# Designing a minibinder against a histidine kinase

The target is a histidine kinase from a Planctomycetota bacterium, possibly a single domain of it.

Target sequence: MTSVRILVGKQKRVVFVDQEVSVRDAAKAMAQSNVGCTAVMEGGRLAGLFTERDVLKRVLLQDLDVDAVLVRDVMTTEIITTKGDTDIRLARILMREHHIRHLPVLDDSDGSLIGVLSIRDLVLEEIAEVQKYLHLEES

Starting binder: MLSDELEDVFEDIVENDPELKKAFAGQNGAELEKAYREYKKSGNTKGVFKFFKALALFILDNVDDNDKAQDYIAKVMKIGKKYFRRKKREKKQ

The two are predicted to dock like this:
């Protein structure tokens, strides 16, 4: 059984920004790390999520200035999170039930952010499990 | 056949879903079309796996509506896992 903690451990680093940064700075952070989502922090605590889709829908299509608008004003604040021990299949079900494409993973002991998973990350890992399973049968 | 169920999802997408029909006709559909042709040619377990993977990734990359994407993905993953679990049991017999 593959846990979300194992899957986030494959990521090079957690992408995050402070909630007081501009939309442009958040977009730059996502682009530099080649990710579609950044965690948004207030001090050491997860305060929100901000995505490439948010830049498009909540900023650009609203004719807002990316240099003037702060991430805290356009970020998602009602965040569904999960524990590191959560199974990847259960995590995918959580994402479906809550209509989300990104799921922050928190350390159960101190609430620190250990990663953010996308639906693509979960599906690719489930497919990899099938491929491993198939290869064992074919060998 | 469970591989027919995957083909049914593929056909529904390319014929009946306007968003995905458009995406399939363009450059984004090339890998899925290749996988489908290879699947039809051989029909072996590797071909079914490649088609399964290509279909899942195509949906993830081309469906903007999150609920629709999740529903298609749930279907594809359920069908694929059932097929491959059965294939594992058949090889043990």
């Amino acid at each position: 059984m593959t846990s979300v903690r194992i899957l986030v451990g494959k990521q090079k680093r957690v992408v995050f920004v402070d909630q007081e940064v501009s939309v442009r700075d958040a977009a730059k952070a996502m682009a530099q790390s080649n990710v579609g989502c950044t965690a948004v922090m207030e001090g050491g605590r997860l305060a929100g999520l901000f995505t490439e889709r948010d830049v498009l829908k909540r900023v650009l299509l609203q004719d807002l200035d990316v240099d003037a608008v702060l991430v805290r004003d356009v970020m998602t604040t009602e965040i569904i999170t999960t524990k590191g021990d959560t199974d990847i299949r259960l995590a995918r079900i959580l994402m479906r039930e809550h209509h989300i494409r990104h799921l922050p993973v928190l350390d159960d002991s101190d609430g620190s952010l250990i990663g953010v998973l996308s639906i693509r990350d979960l599906v690719l890992e489930e497919i990899a499990e099938v491929q491993k399973y198939l290869h064992l049968e074919e060998s | 056949m469970l591989s027919d169920e995957l083909e049914d999802v593929f056909e529904d997408i390319v014929e009946n879903d306007p968003e995905l029909k458009k995406a399939f006709a363009g450059q984004n559909g090339a890998e899925l079309e290749k996988a489908y042709r290879e699947y039809k040619k051989s029909g072996n377990t590797k071909g079914v796996f490649k088609f399964f993977k290509a279909l899942a990734l195509f949906i993830l990359d081309n469906v903007d509506d999150n609920d629709k994407a999740q529903d298609y993905i749930a279907k594809v993953m359920k069908i694929g896992k059932k097929y491959f679990r059965r294939k594992k049991r058949e090889k043990k017999q």

All structures and outcomes here are computed rather than measured, with each effect judged by comparing predicted interfaces.

## The binder's loop and flanking helices

What do D64Q and M77K do together? The binder's loop residue Asp64 forms salt bridges with target Arg53 and Lys57, while Met77, on helix 5, touches target Glu126 and Ile127.

Result: The mutant is predicted to bind far worse than the starting design. Gln64 loses the bridges, and Lys77 pairs with target Glu126, which binder Lys81 gives up, while approaching target Arg92. Lost attraction and added repulsion may both contribute.

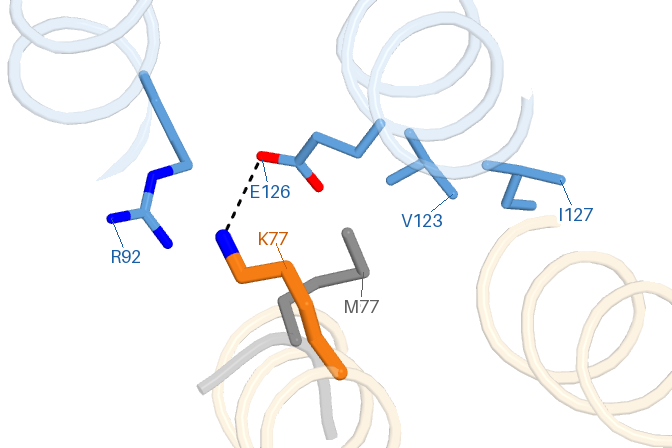
M77K, with the old side chain gray, the new one orange, and target Arg92, Glu126 and Ile127 blue. Here and below, any dashes link polar atoms that lie close in one sampled model; the text counts only contacts that most of the models share.

What about L60I, D71N and M77F? Leu60, on binder helix 4, rests against target Ile119, Arg120 and Val123, and binder Asp71 pairs with target Arg96.

Result: Predicted binding is about the same, so the starting design remains the incumbent. Ile60 keeps its partners, Asn71 hydrogen-bonds to Arg96, and Phe77 adds target Val123. Largely preserved packing may explain the tolerance.

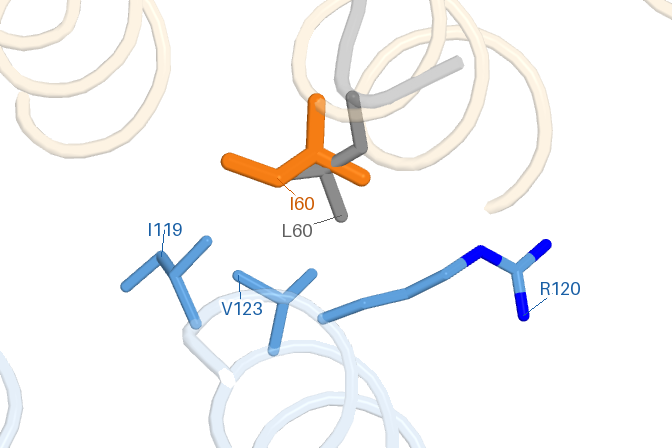
L60I beside target Ile119, Arg120 and Val123.

How do N66L and K88A fare? On binder helix 5, Asn66 hydrogen-bonds to the backbone of target His99, and Lys88 touches target Tyr133 and Glu137.

Result: The mutant ties with the incumbent in silico. Leu66 lies against target His99, Ile100 and Arg101, perhaps offsetting the lost hydrogen bond, while Ala88 only grazes Tyr133.

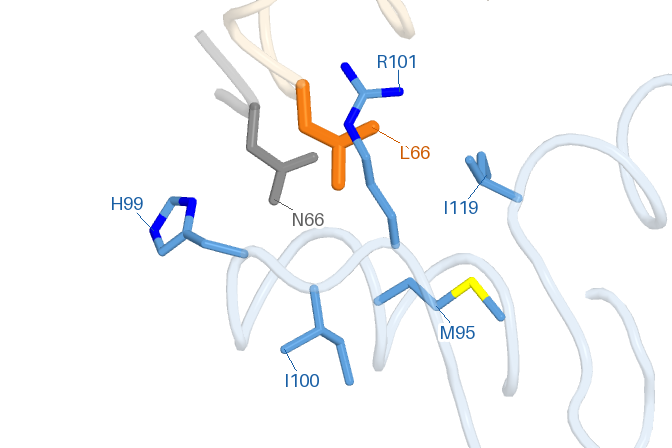
N66L beside target His99, Ile100 and Arg101.

What follows from T45L, Q70L and D71N? Binder Thr45 touches target Leu134. Gln70, like its neighbour Asp71, meets target Arg96, and it also hydrogen-bonds to the backbone of target Ile100.

Result: This mutant is predicted to bind better and becomes the incumbent. Leu70 nestles among target Met95, Arg96, His99 and Ile119, while Leu45 still meets Leu134 and Asn71 hydrogen-bonds to Arg96. Nonpolar burial at 70 is a plausible cause, though no replacement is tested alone.

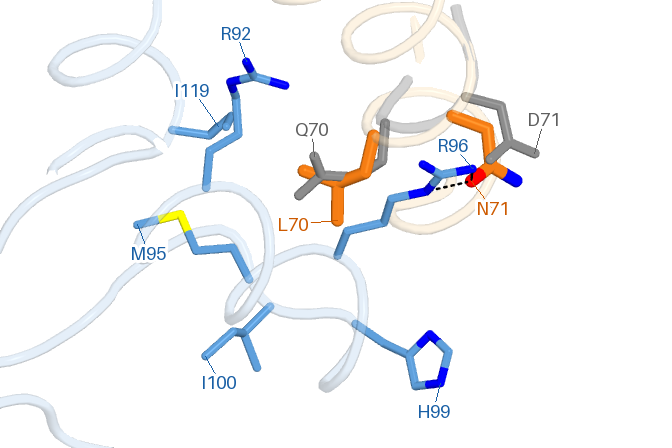
Q70L and D71N near target Met95, Arg96 and Ile119.

## Along the target's C-terminal helix

Do F49Y and D65N change anything? Binder Phe49 covers target Ile127, Val130, Gln131 and Leu136, whereas the loop's Asp65 only brushes target Arg101.

Result: Little changes in silico. Both new residues keep those contacts, suggesting that either aromatic ring serves at 49.

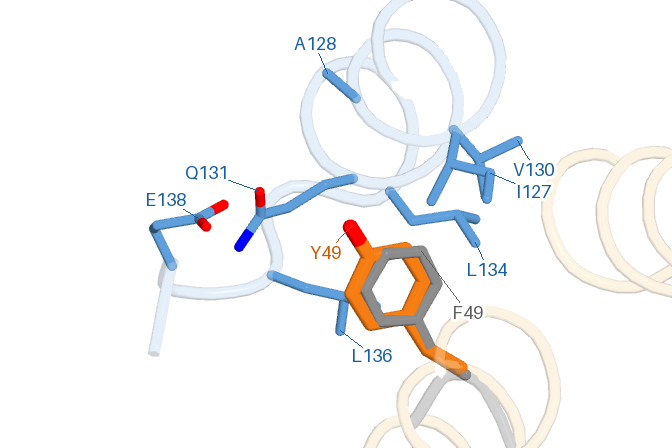
F49Y against target Ile127, Val130, Gln131 and Leu136.

What comes of K50R, F84E and R85F? Binder Phe84 lies on target Val130 and Leu134, while Lys50 and Arg85 scarcely reach target Ser139 and Tyr133, respectively.

Result: The mutant underperforms in silico. Glu84 trades its nonpolar partners for target Tyr133 and a salt bridge with target Arg89, while Arg50 and Phe85 make no lasting contact. The bridge may not repay the lost packing.

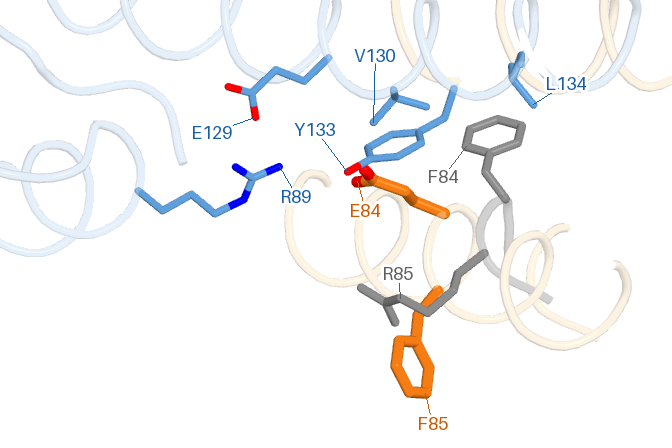
F84E and R85F near target Arg89, Val130, Tyr133 and Leu134.

## From the target's His99 loop to Glu126

What happens when L60I and N66L come together? Binder Leu60 sits against target Ile119, Arg120 and Val123, and Asn66 hydrogen-bonds to target Arg101 and the His99 backbone.

Result: The pair outperforms the incumbent in silico and is carried forward. Ile60 preserves its contacts, and Leu66 touches target His99, Arg101 and Ile119. Each replacement appeared earlier in a neutral mutant, so the gain may depend on their pairing or on binder Leu70, which shares Ile119 with Leu66.

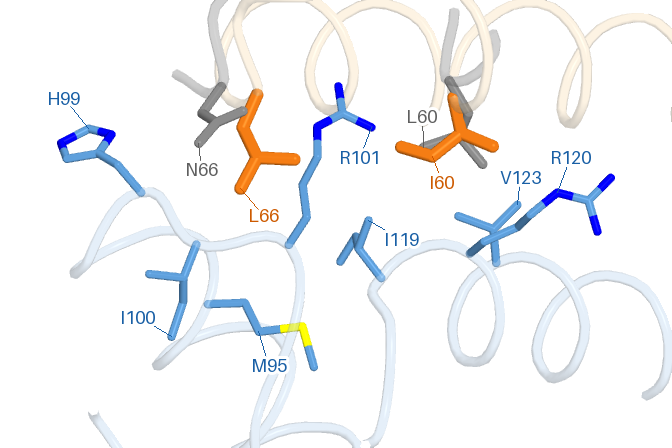
L60I and N66L among target His99, Arg101, Ile119 and Val123.

Where do V14I and M77F lead? Val14, on binder helix 1, has no stable target contact, and Met77 now touches target Glu126.

Result: Predicted binding holds level. Ile14 stays out of the interface, and Phe77 adds target Ile127, apparently to little effect.

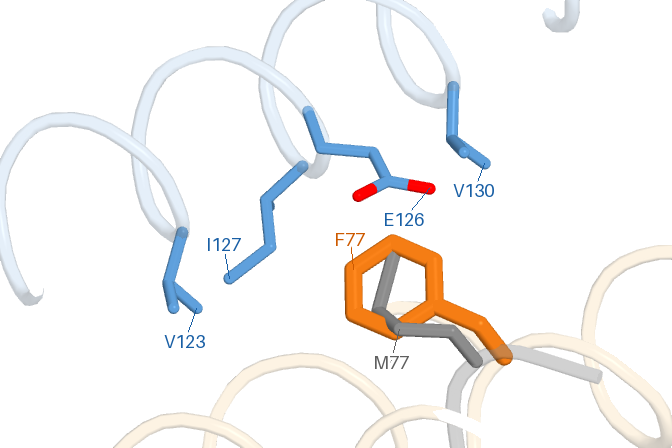
M77F beside target Glu126 and Ile127.

How about L66E, D67N and L70Y? Both binder leucines contact target Ile119, and Asp67 forms a salt bridge with target Arg96.

Result: Predicted binding is far worse. Glu66 pairs with target Arg101 but leaves Ile119, and Asn67 swaps its bridge for a hydrogen bond to target His99. Tyr70 keeps its packing and bonds to the backbone of target Ile100. The new polar contacts probably cannot replace the nonpolar cluster and the Arg96 bridge.

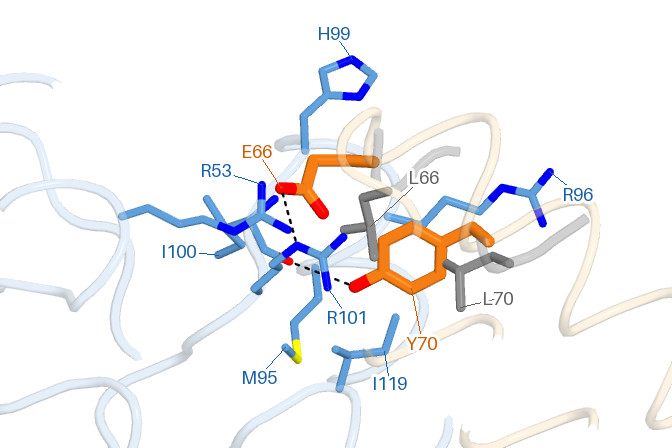
L66E and L70Y near target Arg96, Ile100, Arg101 and Ile119.

## Across binder helices 4 and 5

What is the effect of E11H, M77F and R85L? Binder Glu11 has no regular target partner, Met77 meets target Glu126, and Arg85 skims target Tyr133.

Result: The mutant matches the incumbent in silico. Phe77 extends to target Ile127 and Val130, while His11 and Leu85 gain nothing. More contact need not improve a prediction.

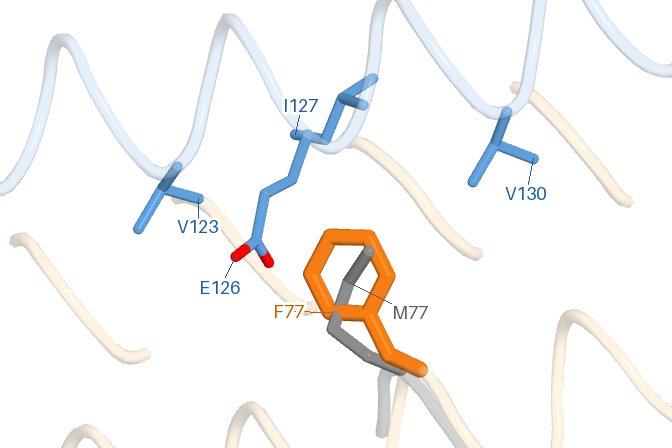
M77F with target Glu126, Ile127 and Val130.

And F84L with R85L? Binder Phe84 covers target Val130 and Leu134, and Arg85 lightly touches target Tyr133.

Result: There is no clear predicted difference. Leu84 retains Leu134, and Leu85 settles against Tyr133 and Leu134. Nonpolar packing here seems sufficient without an aromatic ring.

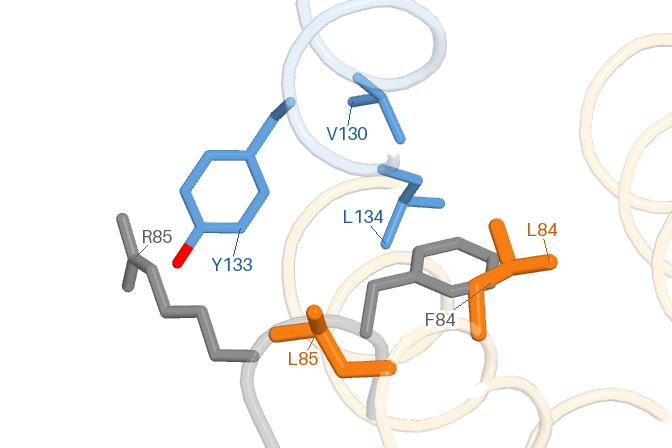
F84L and R85L beside target Val130, Tyr133 and Leu134.

Do L45A and K53R matter? In the incumbent, Leu45 only grazes target Leu136, and Lys53 leans on target Ile127.

Result: The mutant is predicted to bind about as well. Arg53 keeps Ile127, and Ala45 brushes target Leu134, suggesting that leucine at 45 now contributes little.

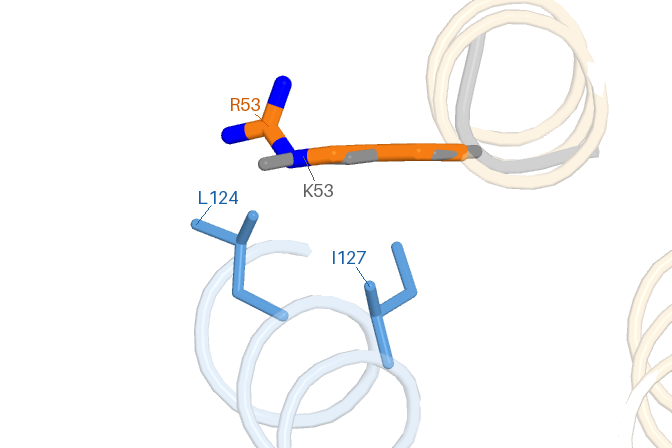
K53R near target Leu124 and Ile127.

What do A69L and I73M bring? On binder helix 5, Ala69 hardly reaches target Arg101, and Ile73 contacts target Val123.

Result: The mutant is predicted to bind worse. Met73 keeps Val123 and Leu69 makes only glancing contacts, but binder Ile60 loses target Ile119 and its backbone hydrogen bond to Arg101. The new side chains may unsettle the neighbouring fit.

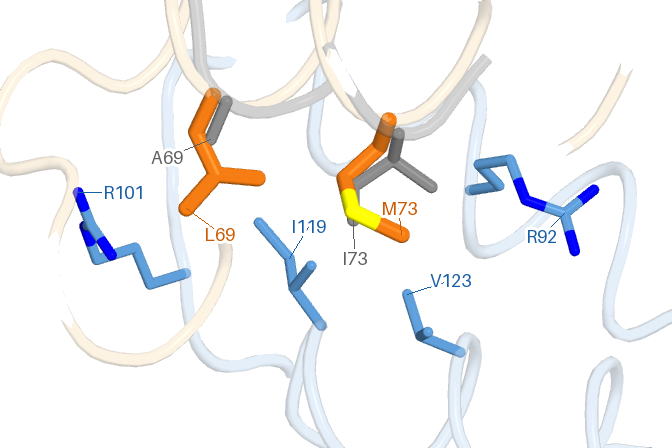
I73M and A69L near target Arg101, Ile119 and Val123.

How do L57M and R85M compare with the incumbent? Binder Leu57 rests on target Leu124 and Ile127, and Arg85 just reaches target Tyr133.

Result: The two designs perform alike in silico. Met57 keeps its partners and adds target Arg120, while Met85 lies against Tyr133. Methionine apparently does leucine's job at 57.

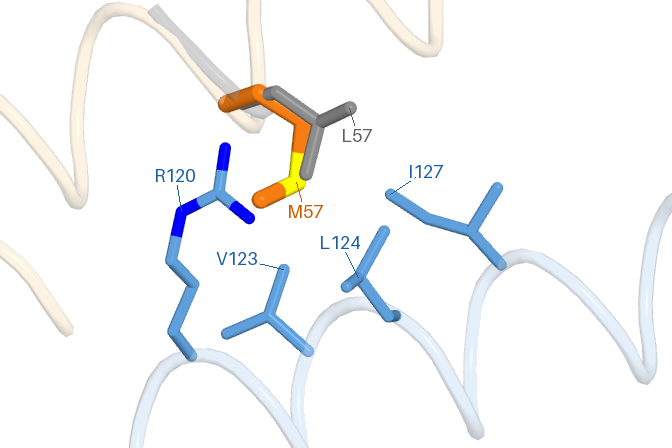
L57M beside target Arg120, Leu124 and Ile127.

What happens with F52S and R85E? Phe52, on binder helix 4, touches target Val130, while Arg85 skims target Tyr133.

Result: In silico, the mutant underperforms. Glu85 hydrogen-bonds to Tyr133, but Ser52 loses touch with the target, and binder Leu57, Met77 and Lys81 lose packing. Phe52 may brace the interface, although the charge reversal could also contribute.

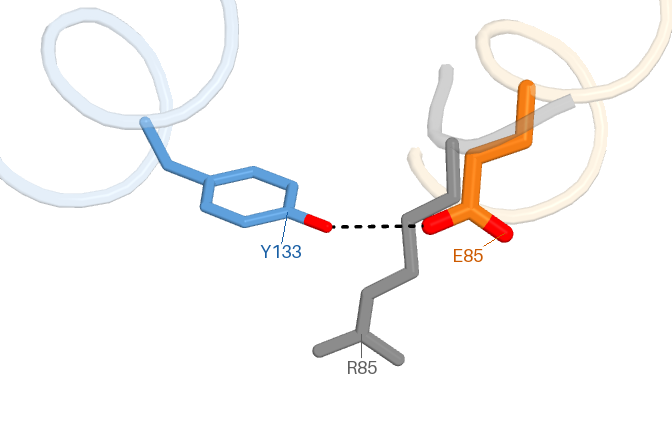
R85E beside target Tyr133, with the old binder laid onto the new pose.

What if L55F accompanies M77F and R85L? Binder Leu55 makes no persistent target contact, Met77 touches target Glu126, and Arg85 grazes target Tyr133.

Result: Predicted binding is essentially unchanged. Phe55 gains no partner, Phe77 again adds target Ile127 and Val130, and Leu85 rests on Tyr133. Other binder residues already cover these sites, perhaps leaving little to gain.

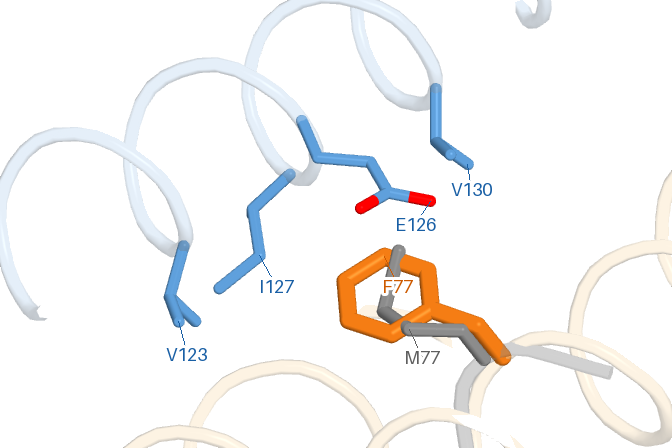
M77F against target Glu126, Ile127 and Val130.

What do L66W and K88I do? Binder Leu66 sits among target His99, Arg101 and Ile119, and Lys88 lies along target Tyr133, hydrogen-bonding to its backbone.

Result: The mutant underperforms by a wide margin in silico. Trp66 adds target Ile100, while Ile88 adds target Leu134 and loses the hydrogen bond. The contacts do not explain so large a drop, though tryptophan may be too bulky.

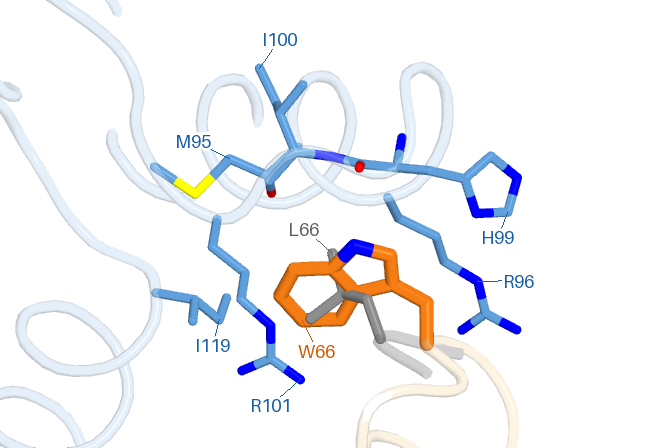
L66W among target His99, Ile100, Arg101 and Ile119.

## The whole interface

The best design overall carries T45L, L60I, N66L, Q70L and D71N. It has a confidently modelled interface and is predicted to bind better than the start.

Final sequence: MLSDELEDVFEDIVENDPELKKAFAGQNGAELEKAYREYKKSGNLKGVFKFFKALALFIIDNVDDLDKALNYIAKVMKIGKKYFRRKKREKKQ

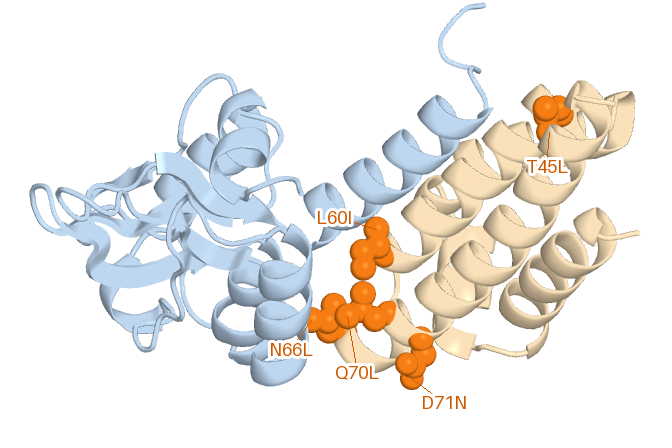
The final complex, with the target pale blue, the binder pale orange and side chains that differ from the start as orange spheres.

The predictions favor medium-sized nonpolar side chains at binder positions 60, 66 and 70, clustered around target Ile119. Nearby, they favor keeping binder Asp61, Asp64 and Asp67 opposite the target's basic Arg120, Arg53, Lys57 and Arg96. Along the target's C-terminal helix, they support aromatic residues at binder 49 and 52 and nonpolar ones at 57, 77 and 84.

They disfavor mutants that put charge at binder 66, 77 or 84, neutralize Asp64 or Asp67, shrink Phe52 to serine, or add bulk at 66, 69 or 70. Because these replacements all come in combinations, each individual warning remains an inference.